User: How can a small helical binder grip a surface where arginines and lysines sit among hydrophobic side chains? The target is a small ubiquitin-related modifier from flowering plants.

Target sequence: MASTSRNKGKKLVTKGTPKRLETIVEEPHINLKVKGQHGNEQTFTIKRTTNLKRLMDAYCNRQSENVNAIVFLYDGRRLRGEETPESLKMEDGDEIDAMLHQTGGNLINYA

Starting minibinder, 75 residues: SPSIIQIMMRYAAGLWRETQEFAEDEELAANMKLLDIFLLDVDENNITEKDKKEYDRLVSIVKEIHERLKREAAQ

Reply: It has to cover nonpolar atoms while leaving charged groups with polar partners or water. At the start, binder helices 1 and 2 and the following loop face a site that includes target H29, K47, R54 and R62. All structures and outcomes here are computed predictions, not measurements. Each candidate is compared with the best design so far, the reference.

User: Does A13→G impair binding to the target?

Reply: No, it improves predicted binding and becomes the reference. In helix 1, binder A13 rests against target N61 and R62, which glycine only grazes. Binder R17 now lies against target R62 and S64, so removing the methyl group may let this neighbour settle closer.

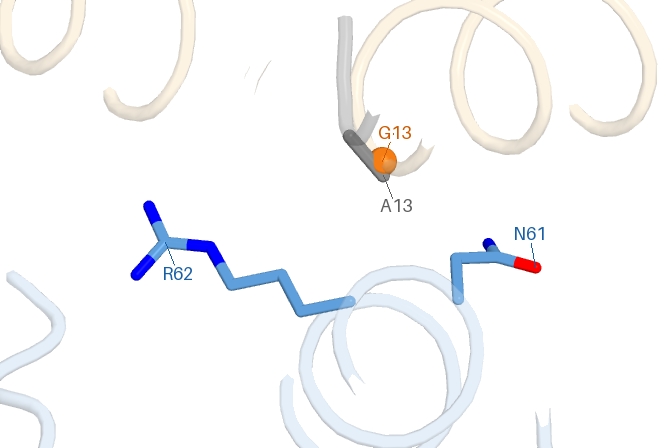
A13→G beside target N61 and R62, with the old side chain gray, the new residue orange and the target blue. Only one of the repeated predictions is pictured each time, with dashes for its possible hydrogen bonds; only those that persist from model to model count as bonds in the text.

User: Categorise I5→L: affinity-enhancing, affinity-reducing or affinity-neutral.

Reply: Affinity-enhancing in the prediction, and it is carried forward. Binder I5, in helix 1, hardly reaches target R54, whereas leucine nestles against it. That arginine also gains packing from binder M9 and a hydrogen bond to the binder's L40 backbone, though binder E44 eases away. Branching farther from the backbone may fit the arginine's long stem better.

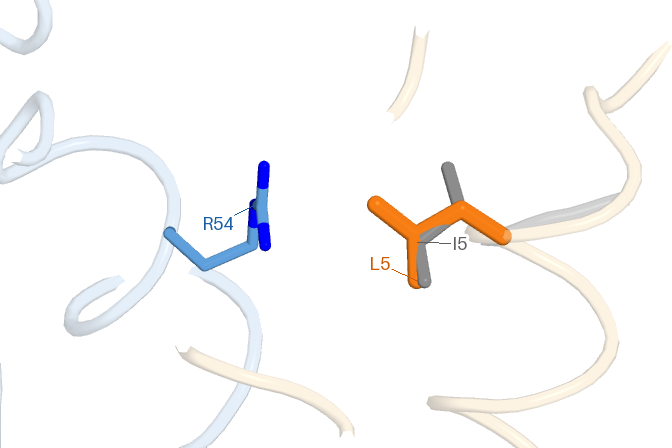
I5→L beside target R54, with the old binder laid onto the new pose.

User: Does the E44→D candidate still hold onto the target as well as the reference?

Reply: Yes, about as well, by prediction, so the reference keeps E44. In the binder's loop, glutamate only brushes target R54, while aspartate forms a salt bridge with it. The added pairing brings no clear benefit, and the contacts do not say why.

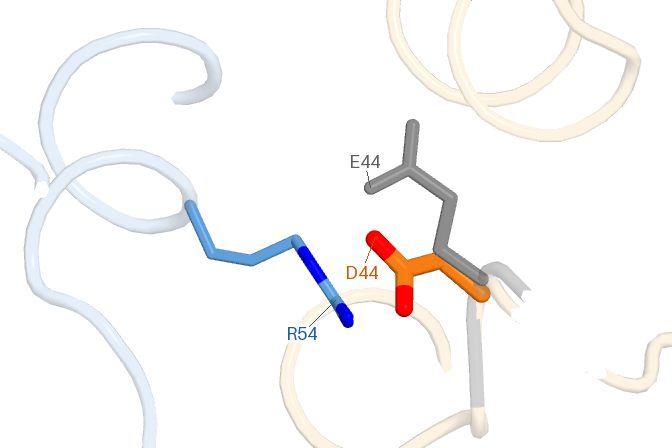
E44→D beside target R54.

User: Is L40→P likely to hurt the interaction?

Reply: Yes, it is predicted to hurt badly, and L40 stays. This helix 2 leucine lies against target F44 and R54. Proline meets target I46 instead, and the binder shifts. Its own backbone still bonds to R54, but that of binder L39 no longer does. Proline's rigid ring and missing amide hydrogen probably distort this end of the helix.

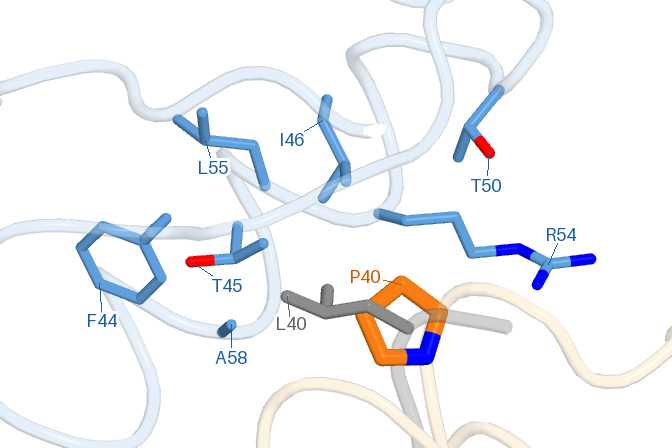
L40→P among target residues including F44, I46 and R54.

User: Give a verdict on D41→E: tighter, looser or the same binding?

Reply: Looser, as modelled, so it is set aside. At the end of binder helix 2, either acid hydrogen-bonds to target H29 and touches target K47, but glutamate loses the packing against H29. Binder M9 also leaves target R54, and binder K33 loses its bond to the target's T43 backbone. The extra length may be awkward in this particular reference.

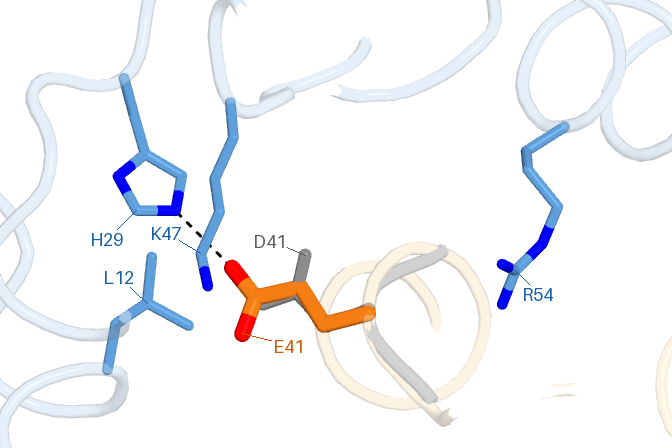
D41→E near target H29, K47 and R54, with the old binder laid onto the new pose.

User: Does the candidate with M8→W and D36→T bind more tightly than the reference?

Reply: Yes, it is predicted to bind more tightly, and both mutations are kept. Binder position 8, in helix 1, has no lasting target contact before or after. In helix 2, T36 stays against target F44 and replaces aspartate's salt bridge to target R62 with a hydrogen bond. Binder K33 loses its bonds to target T43 and T45. Threonine's methyl and hydroxyl may suit this partly aromatic, partly charged spot, but neither mutation can be credited alone.

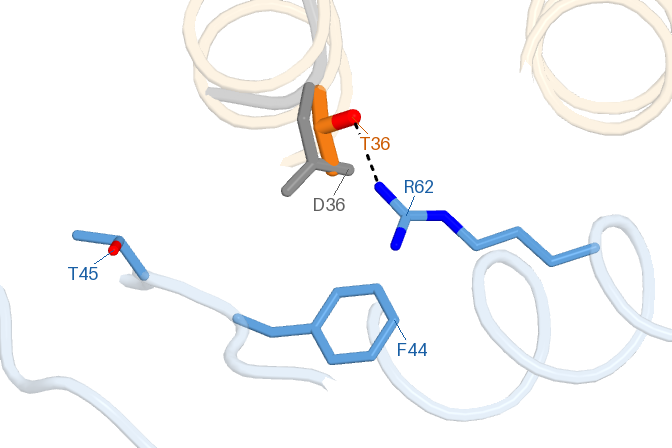
D36→T beside target F44, T45 and R62.

User: Does W16→L impair binding?

Reply: Yes, predicted binding is severely impaired, so W16 remains. From helix 1, the tryptophan spans target Q42 and R62, whereas leucine reaches only R62. Binder R17 also loses its packing against R62, and binder E44 loses the salt bridge it makes with target R54 in this reference. The broad ring probably provides a surface that leucine cannot match.

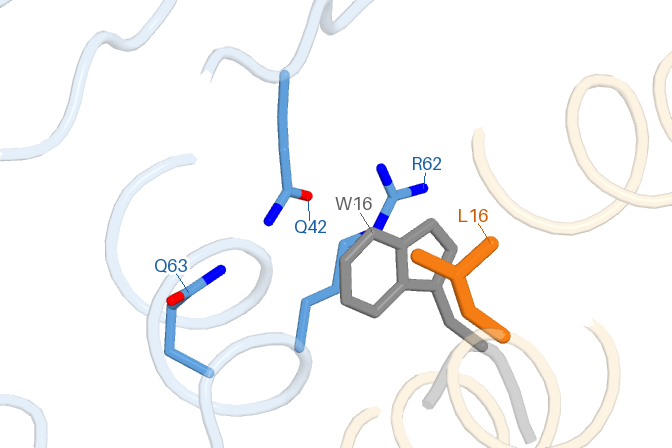
W16→L beside target Q42, R62 and Q63.

User: Is D41→H affinity-enhancing, affinity-reducing or affinity-neutral?

Reply: Strongly affinity-reducing in the prediction, and it is not kept. Binder D41 touches and hydrogen-bonds to target H29, but the histidine candidate cannot be placed reliably. A bulky ring without negative charge plausibly suits this basic neighbourhood poorly.

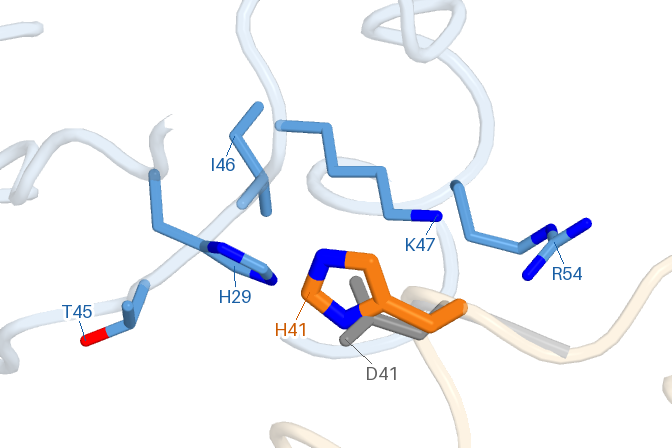
D41→H laid onto the earlier design's pose, near target H29, K47 and R54.

User: With G13→T, T36→I and V42→Y, does the binder hold on as well as before?

Reply: No, it is expected to hold on far less well, and all three are dropped. In the reference, binder G13 skims target N61 and R62, binder T36 meets target F44 and R62, and the backbone of binder V42 bonds to target R54. No dependable arrangement emerges for the candidate. Crowding at 13, a lost hydroxyl at 36 or bulk in the loop could each contribute.

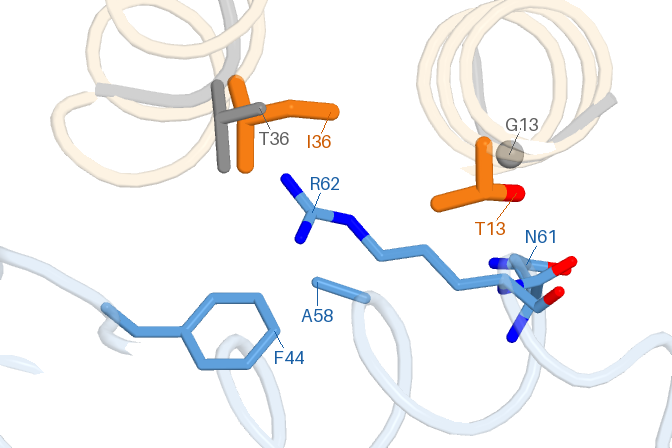
T36→I and G13→T laid onto the earlier design's pose, near target F44, A58, N61 and R62.

User: Are D41→S and E44→D together likely to hurt the interaction?

Reply: Yes, the predicted harm is large, and the reference stands. Binder D41 bonds to target H29 and binder E44 pairs with target R54, while the new contacts are too uncertain to describe. Since E44→D alone is neutral in an earlier reference, losing the acid at 41 is the likelier cause.

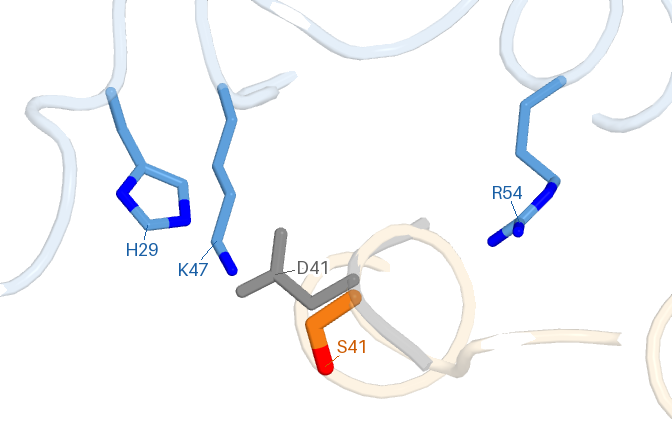
D41→S laid onto the earlier design's pose, near target H29, K47 and R54.

User: What is the verdict on V42→A: tighter, looser or the same?

Reply: About the same, as computed, so V42 stays. This loop residue bonds to target R54 through its backbone, which alanine can do equally well. Binder E44 loses its salt bridge to R54 at no evident cost.

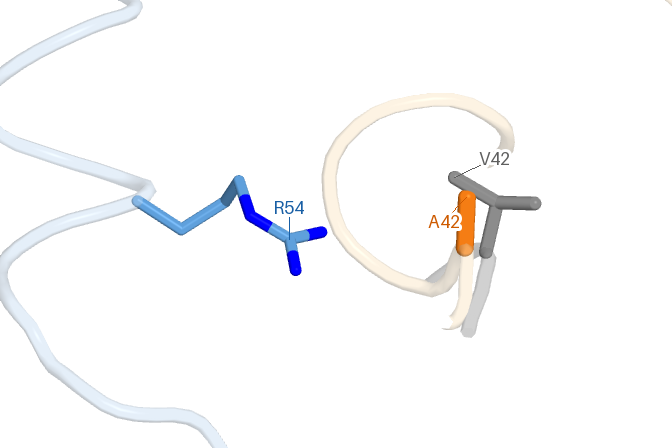
V42→A beside target R54.

User: Does the R17→Y candidate bind more tightly than the reference?

Reply: No, less tightly according to the prediction, and R17 is retained. The helix 1 arginine lies along target R62 and S64, whereas tyrosine makes only glancing contact with R62. A flexible chain seems to follow this edge better than a rigid ring, despite the nearby positive charge.

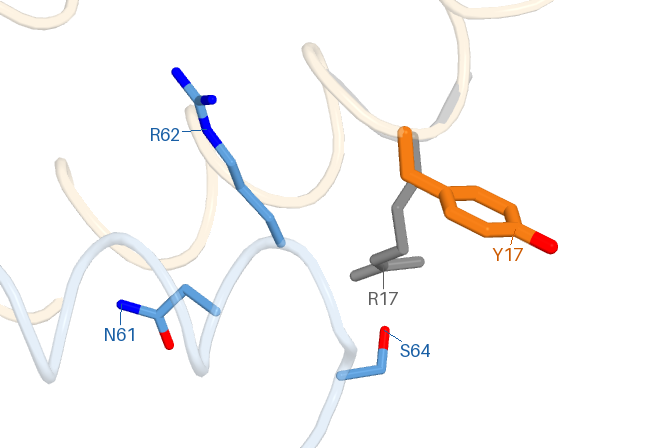
R17→Y beside target N61, R62 and S64.

User: Do S3→T, D41→E and V62→I together impair binding?

Reply: Yes, modelled binding is impaired, and none is adopted. Binder positions 3, in a loop, and 62, in helix 3, have no stable target contact in either form. Binder E41 keeps the hydrogen bond to target H29 but moves its packing from H29 to target K47. Target R54 loses its bond to binder L40's backbone and its salt bridge with binder E44, which may explain the decline.

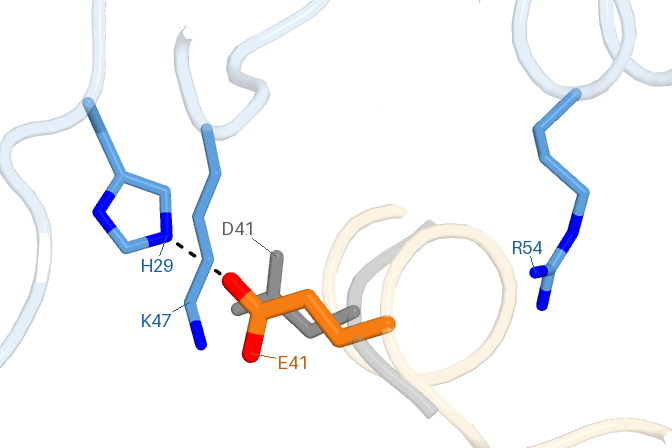
D41→E beside target H29, K47 and R54.

User: How would you categorise E44→K: enhancing, reducing or neutral for affinity?

Reply: It greatly reduces predicted affinity, so E44 stays. The loop glutamate pairs with target R54, and with lysine there is no trustworthy placement of the binder. Repulsion is a reasonable inference, since the V42→A candidate loses the same salt bridge without a clear penalty.

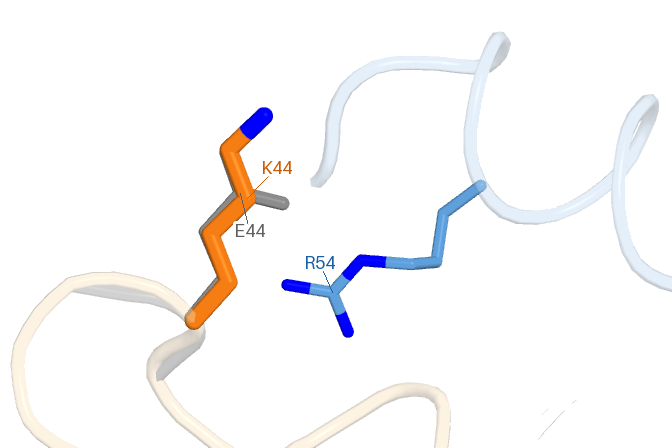
E44→K laid onto the earlier design's pose, beside target R54.

User: With D41→E, Y55→F and R57→E, does the binder still hold on as well?

Reply: Yes, and even better by prediction, making this the reference. Binder E41 again bonds to target H29 and leans on target K47. The binder shifts, and its M9 loses contact with target D57. Binder positions 55 and 57, in helix 3, make no persistent target contact before or after. Because the other D41→E candidates fare worse, the helix 3 mutations may help indirectly, perhaps through a more negative overall charge. The contacts alone do not explain the gain.

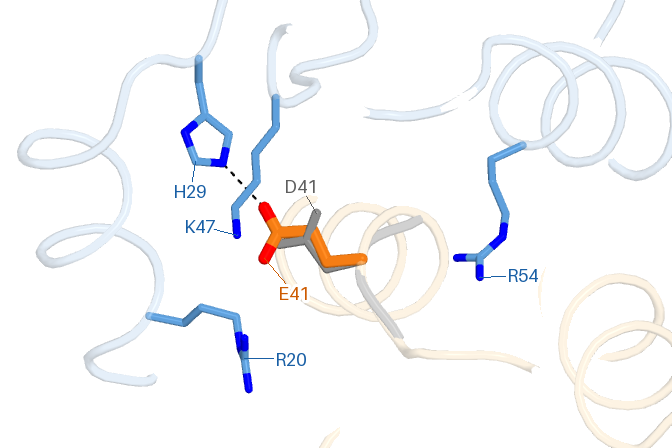
D41→E near target R20, H29, K47 and R54, with the old binder laid onto the new pose.

User: Would L34→K be likely to hurt the interaction?

Reply: No, the predicted interaction stays about the same, and the reference keeps L34. This helix 2 leucine touches target R20 and L21, while lysine finds no steady partner. That patch apparently contributes little.

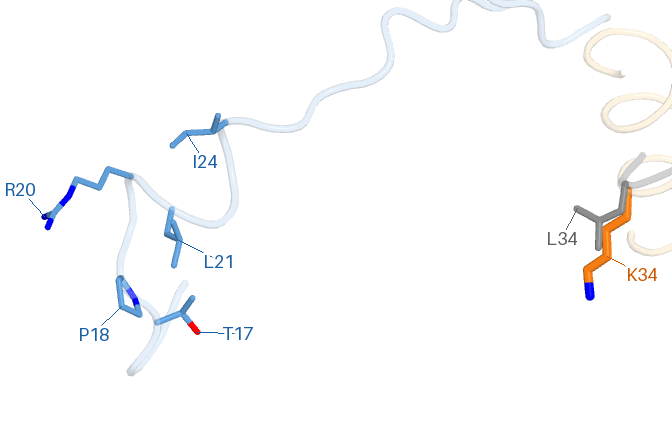
L34→K near target R20, L21 and I24.

User: Give a verdict on M9→S with L40→D: tighter, looser or the same?

Reply: Far looser in the prediction, so neither is kept. Binder M9 covers target A58, and binder L40 both presses against target R54 and bonds to it through the backbone. The candidate has no convincing bound arrangement. Both mutations replace hydrophobic side chains with polar ones, which probably undermines packing, though their effects cannot be separated.

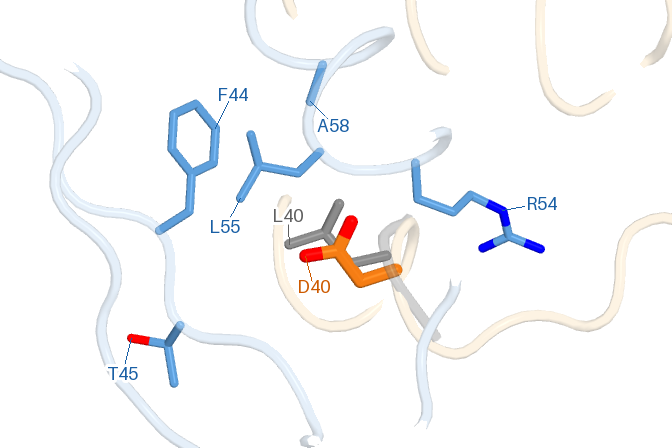
L40→D laid onto the earlier design's pose, near target F44, R54 and A58.

User: Which design comes out best, and what does this target want from a binder?

Reply: The best carries I5→L, M8→W, A13→G, D36→T, D41→E, Y55→F and R57→E. It ranks far above the start, with a confidently predicted interface.

Its sequence: SPSILQIWMRYAGGLWRETQEFAEDEELAANMKLLTIFLLEVDENNITEKDKKEFDELVSIVKEIHERLKREAAQ

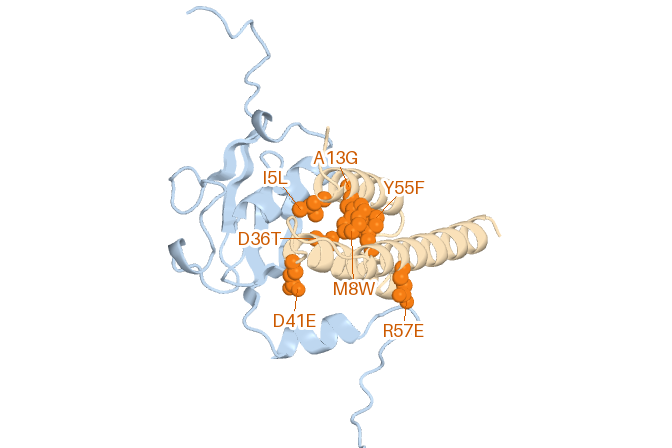
The whole final complex, with the target pale blue, the binder pale orange and side chains that differ from the start as orange spheres.

The predictions favor a binder that surrounds the target's R54 and R62 with both packing and polar partners. For R54, that means leucines at binder positions 5 and 40, with backbone hydrogen bonds from 39, 40 and 42. For R62, it means a broad aromatic ring at binder 16, a flexible arginine at 17, tiny glycine at 13 and a hydrogen-bonding residue at 36, where threonine also meets target F44. Binder M9 and I37 add nonpolar cover, the first over target A58 and the second over target I24 and T45.

Facing target H29 and K47, the predictions favor an acid at binder 41, with the better length apparently depending on the rest of the design. Binder 34 tolerates lysine, 42 alanine and 44 aspartate. They disfavor proline at 40, leucine at 16, tyrosine at 17, a positive charge at 44, removing the acid at 41, and making 9 and 40 polar together.